A minibinder for Fusibacter thioredoxin

The target, thioredoxin from Fusibacter: MIELSKENFQEEVISKNGLVIVDFFGDGCEPCKALMPEFEAIASEFNGKAHFGKLNTTAERKLAISQRVLGIPTVVFYKDGQRIAECTKEAANRQVIVENILKHL

The starting binder: GNSKKQKKRAKKFLKDMKKEALEKVPEEDKENVKIVFDMFKEAIKKPKIDKFILEMARGMAKEYGMEKYVKLVEELMAQ

Computed backbone of the complex, before any changes:
Amino acid sequence: MIELSKENFQEEVISKNGLVIVDFFGDGCEPCKALMPEFEAIASEFNGKAHFGKLNTTAERKLAISQRVLGIPTVVFYKDGQRIAECTKEAANRQVIVENILKHL
Amino acid sequence: GNSKKQKKRAKKFLKDMKKEALEKVPEEDKENVKIVFDMFKEAIKKPKIDKFILEMARGMAKEYGMEKYVKLVEELMAQ
Repeated sequence: MIELSKENFQEEVISKNGLVIVDFFGDGCEPCKALMPEFEAIASEFNGKAHFGKLNTTAERKLAISQRVLGIPTVVFYKDGQRIAECTKEAANRQVIVENILKHL
Repeated sequence: GNSKKQKKRAKKFLKDMKKEALEKVPEEDKENVKIVFDMFKEAIKKPKIDKFILEMARGMAKEYGMEKYVKLVEELMAQ
């Protein structure tokens, strides 16, 4: 799983072929902390089939804004550089994330 | 919670901050400014302004040296 920043977002997400899933989180976000272990487990399960990254919105405010992240945690699904789905806050859970991955592989 | 008076102050603050931000930021950042203010505009319609949106506005104000708006956002966050 890749740590994303303004330095690598274009290469790792926008210019990346295939499915890329990004967990947008932030400092002091307890639901984000609860989601992260599940997101890491999903990343391991789909290793080689999709790419996974995480982005700290506290450190990367401009980038989060540019991706229209309106709350945290938010998981955004990119296919060939295009935003195709997202799930936010309580909808950002294992079942919804896995459903979206399987739908768009 | 937000009173009617505090929501009216938030609307005026939003207009003033947006105008100053669009004059100060580089062209490449102007779209992000518009996105944040669209988010804030929707957020003030709700009984309580979302902390995440307030933190985004504060961060932008700090980045562009808009210190009086940093203070005003911090006052809104304390309520």

The site combined a helical stretch of the target, bearing R61, K62, I65 and S66, with loops bearing R68, L70, G71, I72 and K89. Positively charged side chains thus surrounded a patch of nonpolar surface and backbone. The binder presented its second and third helices and the loop between them. Every structure here was predicted, and every outcome was computed from those structures rather than measured. Each candidate was made from the working design, the best up to that point, and compared with it.

1. E63R reversed the charge of a residue in the binder's third helix that had formed a salt bridge with target K62. The mutation was expected to reduce affinity, and it was dropped. The candidate could not be placed on the target with confidence. Arginine probably turned an attraction to K62 into a repulsion.

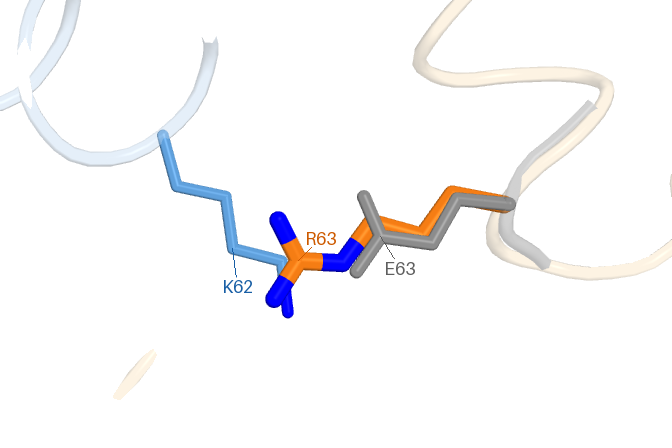
E63R beside target K62, with the old side chain gray, the new one orange and the target's residues blue. These views use one predicted model apiece and draw its polar contacts as dashes; the description keeps to bonds found in a majority of the models.

2. M39K put lysine in place of a second-helix methionine that had rested against target L70. Predicted affinity was higher, and this became the working design. The lysine lay against L70 too, as the hydrocarbon stem of its side chain allows. With the same partner before and after, the contacts did not explain the gain.

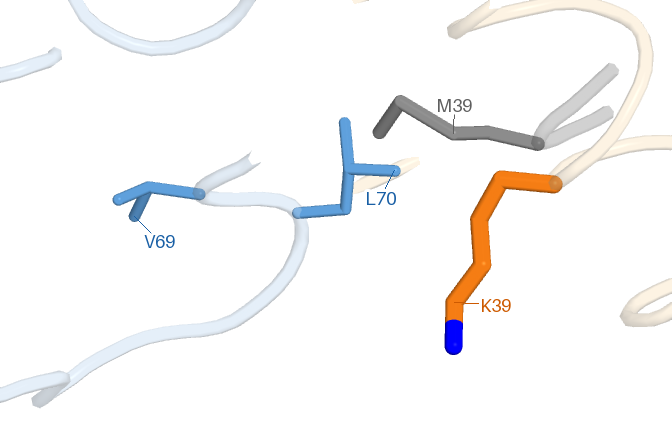
M39K with target V69 and L70.

3. F13H and F52Q were made together. Binder F13, in the first helix, had no lasting contact with the target, while F52, in the third, lay across target T57, L70, G71 and I72. The candidate was expected to be a stronger binder, and both mutations were kept. H13 made no lasting contact either. Q52 stayed against G71 and I72 and formed hydrogen bonds to the I72 backbone and to K89. Elsewhere, binder N32 gained a hydrogen bond to the backbone of target S66, binder I35 shifted from L70 to S66, and binder I53 met L70, while binder E31 lost a salt bridge to target R68. An amide can pair with exposed backbone as a phenyl ring cannot, which may have helped, but the two mutations were not tested separately.

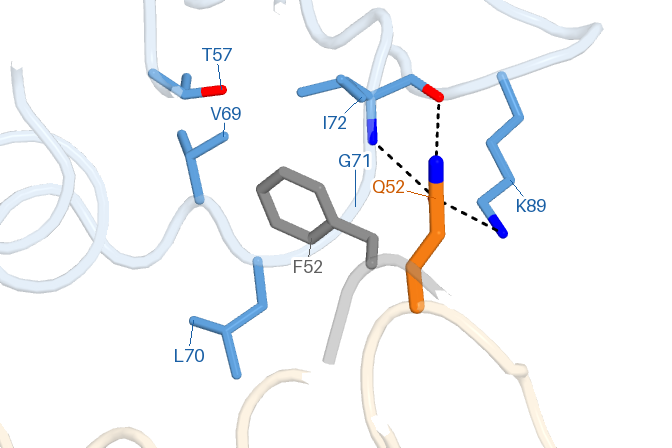
F52Q with target T57, V69, L70, G71, I72 and K89.

4. The next candidate combined Q52L and E63D. Binder Q52 had been hydrogen-bonded to target K89 and the I72 backbone, and binder E63 was now paired with target R61. Predicted affinity was far lower, so neither was retained. No reliable binding arrangement emerged. Leucine has no side-chain hydrogen-bonding groups, and aspartate keeps the charge but has less reach, so either could have been responsible.

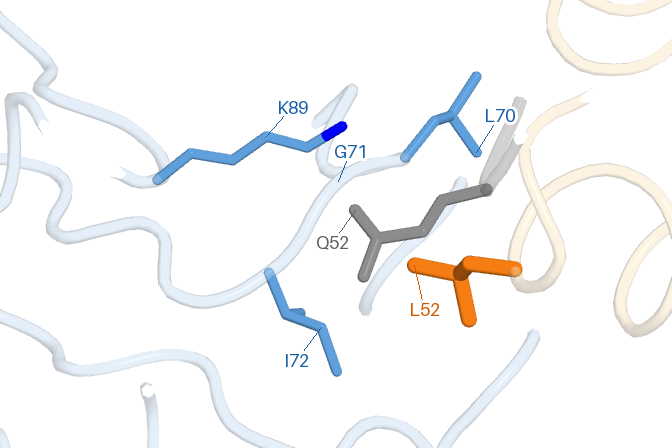
Q52L with target L70, G71, I72 and K89.

5. D38W replaced a second-helix aspartate that only grazed target R68, and E63K replaced the glutamate paired with target R61. Together they were expected to hurt badly and were discarded. The model left the binder's placement uncertain. Both removed negative charge near a positive surface, and lysine at 63 plausibly met the same repulsion as arginine had, though the tryptophan's share was unknown.

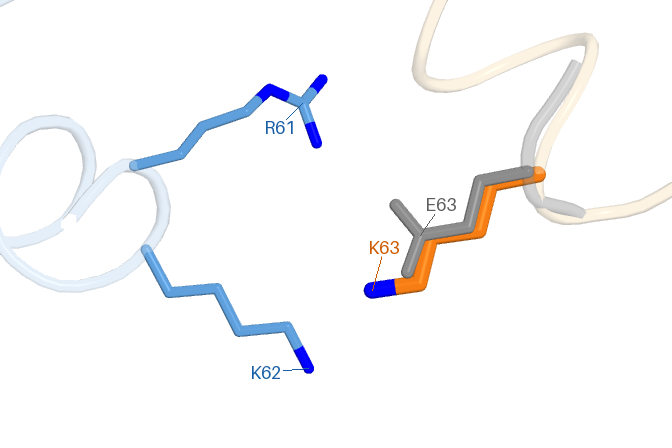
E63K with target R61 and K62.

6. Q52R and M56W enlarged two third-helix residues. Binder Q52 had engaged target G71, I72 and K89, and binder M56 had lain against target R61, I65 and L70. A much weaker binder was expected, and the working design stood. The prediction gave no dependable complex. Arginine may have been repelled by K89, or tryptophan may have crowded its neighbours; this candidate could not distinguish the two.

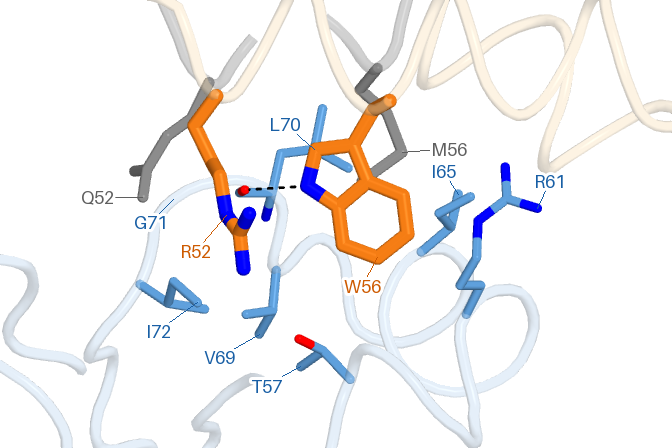
M56W and Q52R with target T57, R61, I65, V69, L70, G71 and I72.

7. M56Q, made alone, exchanged the methionine touching target R61, I65 and L70 for a polar residue of similar length. It was expected to enhance affinity and was carried forward. Q56 gave up I65 but kept L70, and it hydrogen-bonded to R61, with backbone taking part as well. Glutamine seemed to suit this boundary between charged and nonpolar surface, offering an amide to the arginine while still touching the leucine.

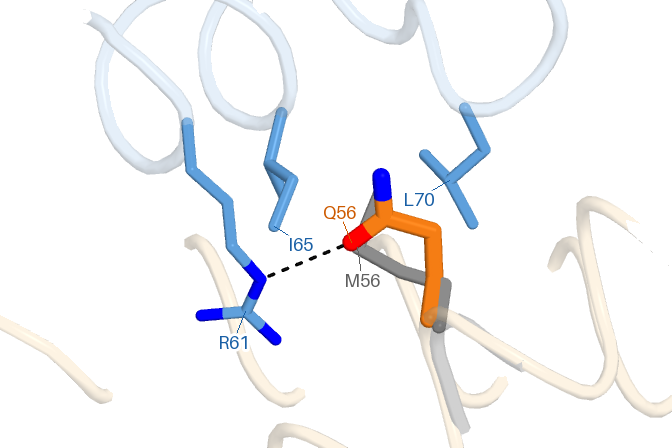
M56Q with target R61, I65 and L70.

8. D50E lengthened the acidic residue in the binder's loop that had formed a salt bridge with target K89. This was expected to hurt, and aspartate stayed. E50 only brushed K89, and binder Q52 also lost its hydrogen bond to that lysine. Since the charge was unchanged, the likely cause was geometry: an extra methylene group put the carboxylate out of position.

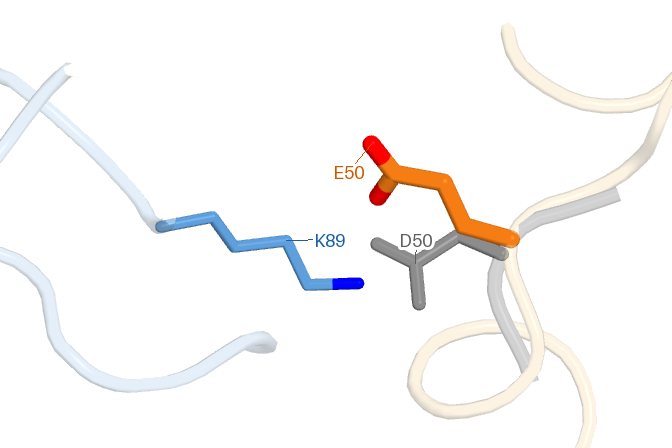
D50E with target K89.

9. G59L added a side chain in the third helix, where glycine had made only marginal contact with target R61. Predicted affinity was higher, and L59 joined the working design. The leucine's contact with R61 was also marginal in this model, and the hydrogen bond from binder Q52 to target K89 disappeared. The contacts therefore gave no clear reason. Leucine favors helices much more than glycine does, so it may have steadied the helix carrying Q52, Q56 and E63.

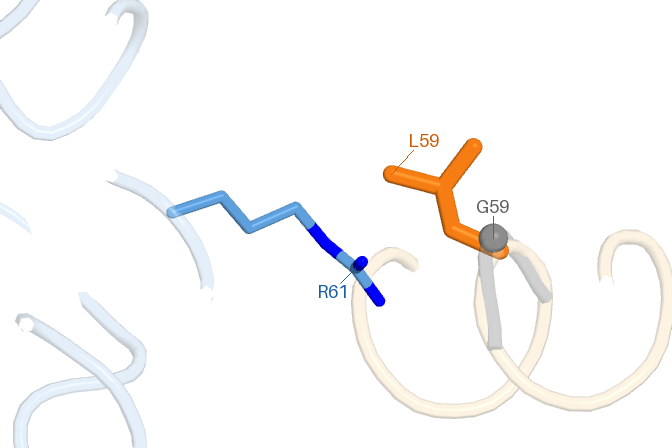
G59L with target R61.

10. Q56M restored the original methionine in place of the glutamine that hydrogen-bonded to target R61 and touched L70. The candidate was expected to be a weaker binder, so Q56 remained. M56 again lay against R61, I65 and L70, and binder Q52 recovered its bond to target K89. Those gains apparently did not make up for the lost hydrogen bond to R61, in agreement with candidate 7.

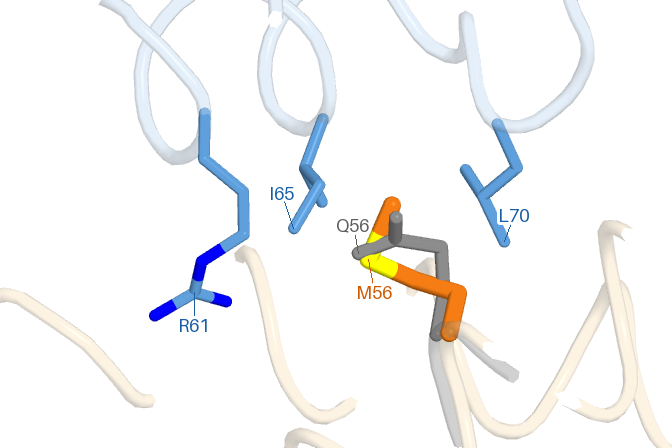
Q56M with target R61, I65 and L70.

11. Q52Y substituted an aromatic ring for the glutamine that lay against target G71 and K89 and hydrogen-bonded to the I72 backbone. It was expected to reduce affinity sharply and was rejected. Y52 covered L70, G71 and I72 and formed a hydrogen bond to target T57, but the backbone bond was gone. Binder Q56 also went from hydrogen bonding with target R61 to simply resting on it. Wider coverage appeared to be a poor exchange for these polar interactions.

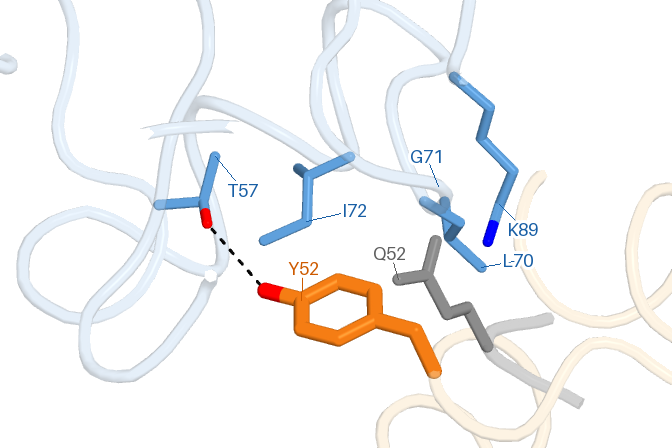
Q52Y with target T57, L70, G71, I72 and K89.

12. D29I placed a nonpolar side chain in the second helix, where aspartate had formed a salt bridge with target K62. Predicted affinity was much lower, and D29 was kept. No binding position could be assigned confidently. Isoleucine cannot pair with a lysine's charge, which suggested that this salt bridge helped anchor the binder.

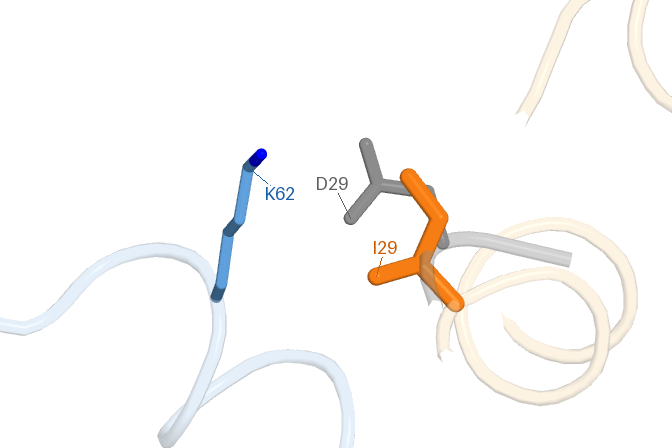
D29I with target K62.

13. A61L enlarged a third-helix alanine of the binder that had no persistent contact with the target. The mutation was expected to help and entered the working design. L61 made no persistent contact either, so the interface offered no explanation. Better packing within the binder was one possibility.

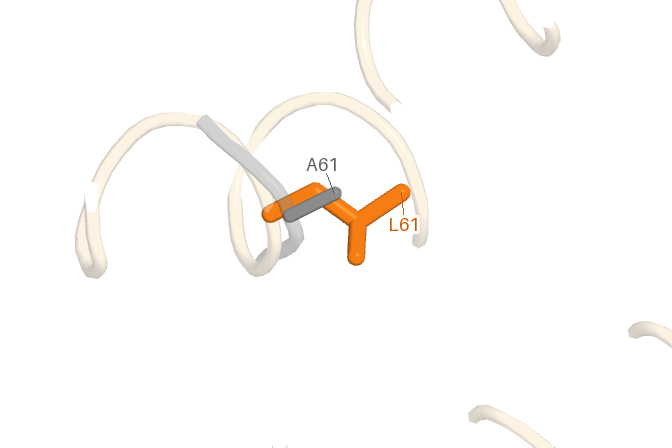
A61L, with no target residue close enough to be drawn.

14. Q52Y was tried again, now with binder L61 present. The glutamine had still been touching target G71 and K89 and bonding to the I72 backbone. As before, the candidate was expected to be a far weaker binder and was set aside. Y52 again bonded to target T57 and spread over L70, G71 and I72. This time no change appeared at binder Q56, which pointed to the missing backbone bond as the likelier common cause.

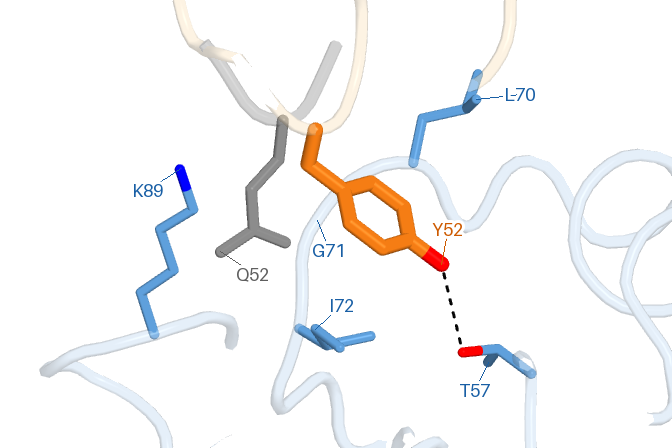
Q52Y in the L61 binder, with target T57, L70, G71, I72 and K89.

15. K39I removed a binder lysine that lay against target R68 and L70, with its charge close to the like charge of R68. Predicted affinity was essentially unchanged, and the working design kept K39. I39 touched the same residues. Binder V36 gained contact with L70, while binder L59 lost the contact it had by then made with target R61. Lysine's charge thus seemed neither necessary nor very costly, and its earlier advantage over methionine remained unexplained.

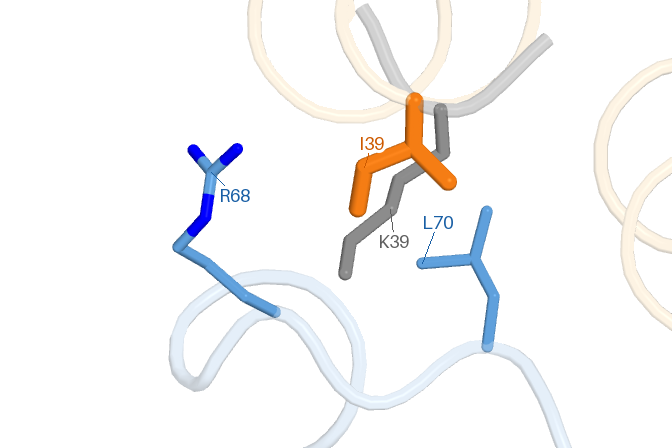
K39I with target R68 and L70.

16. Q52V put a short, branched side chain in place of the glutamine that touched target G71 and K89 and bonded to the I72 backbone. It was expected to hurt greatly and was not adopted. V52 scarcely reached L70, G71 or K89. Valine probably failed both to fill the space and to supply the hydrogen bond, the latter a shortcoming it shared with the larger tyrosine.

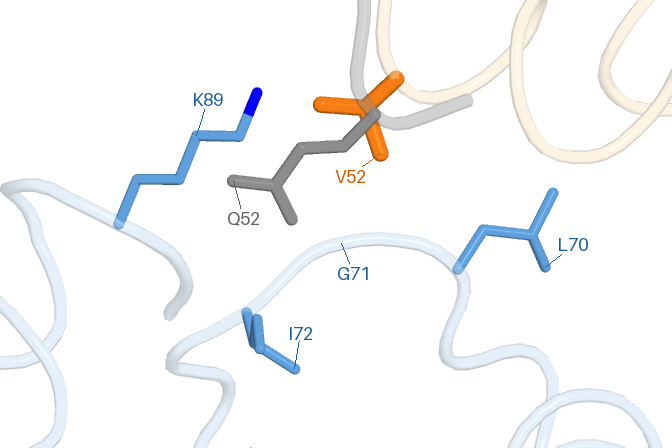
Q52V with target L70, G71, I72 and K89.

The best design overall was candidate 13, carrying F13H, M39K, F52Q, M56Q, G59L and A61L. Its interface was predicted with confidence, and it was expected to be a far stronger binder than the starting design.

Its sequence: GNSKKQKKRAKKHLKDMKKEALEKVPEEDKENVKIVFDKFKEAIKKPKIDKQILEQARLMLKEYGMEKYVKLVEELMAQ

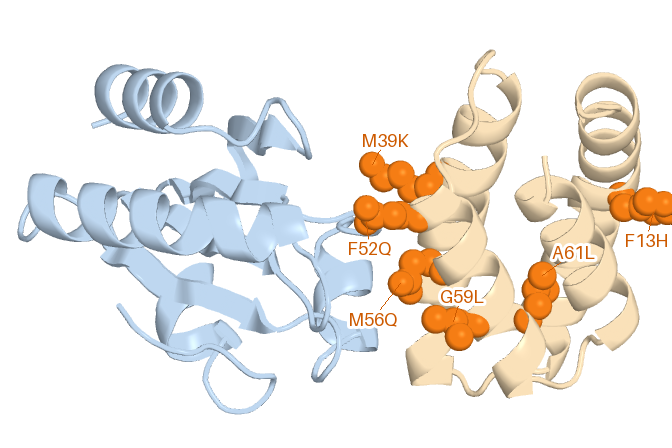
The final complex, with the target pale blue, the binder pale orange and the side chains that differ from the start as orange spheres.

Against this target, the predictions favored acidic side chains facing the site's positive charges: binder D29 toward target K62, E63 toward R61 and K62, and D50 toward K89. Length mattered at position 50, where glutamate did not substitute for aspartate. They also favored glutamine at binder position 52, hydrogen-bonded to the backbone of target I72, and at 56, bonded to target R61 while touching L70.

Between these polar anchors, binder N32 bonded to the backbone of target K62 and S66, and binder I35, V36 and I53 covered the patch around target I65 and L70, although none of these was varied. Binder position 39 accepted lysine or isoleucine against target R68 and L70. Leucine was preferred at binder positions 59 and 61, possibly for the sake of the binder's own structure. The predictions weighed against positive charge at 63, a nonpolar replacement at 29, and trading the glutamines at 52 and 56 for side chains that lost their hydrogen bonds, even when the replacement touched more of the target.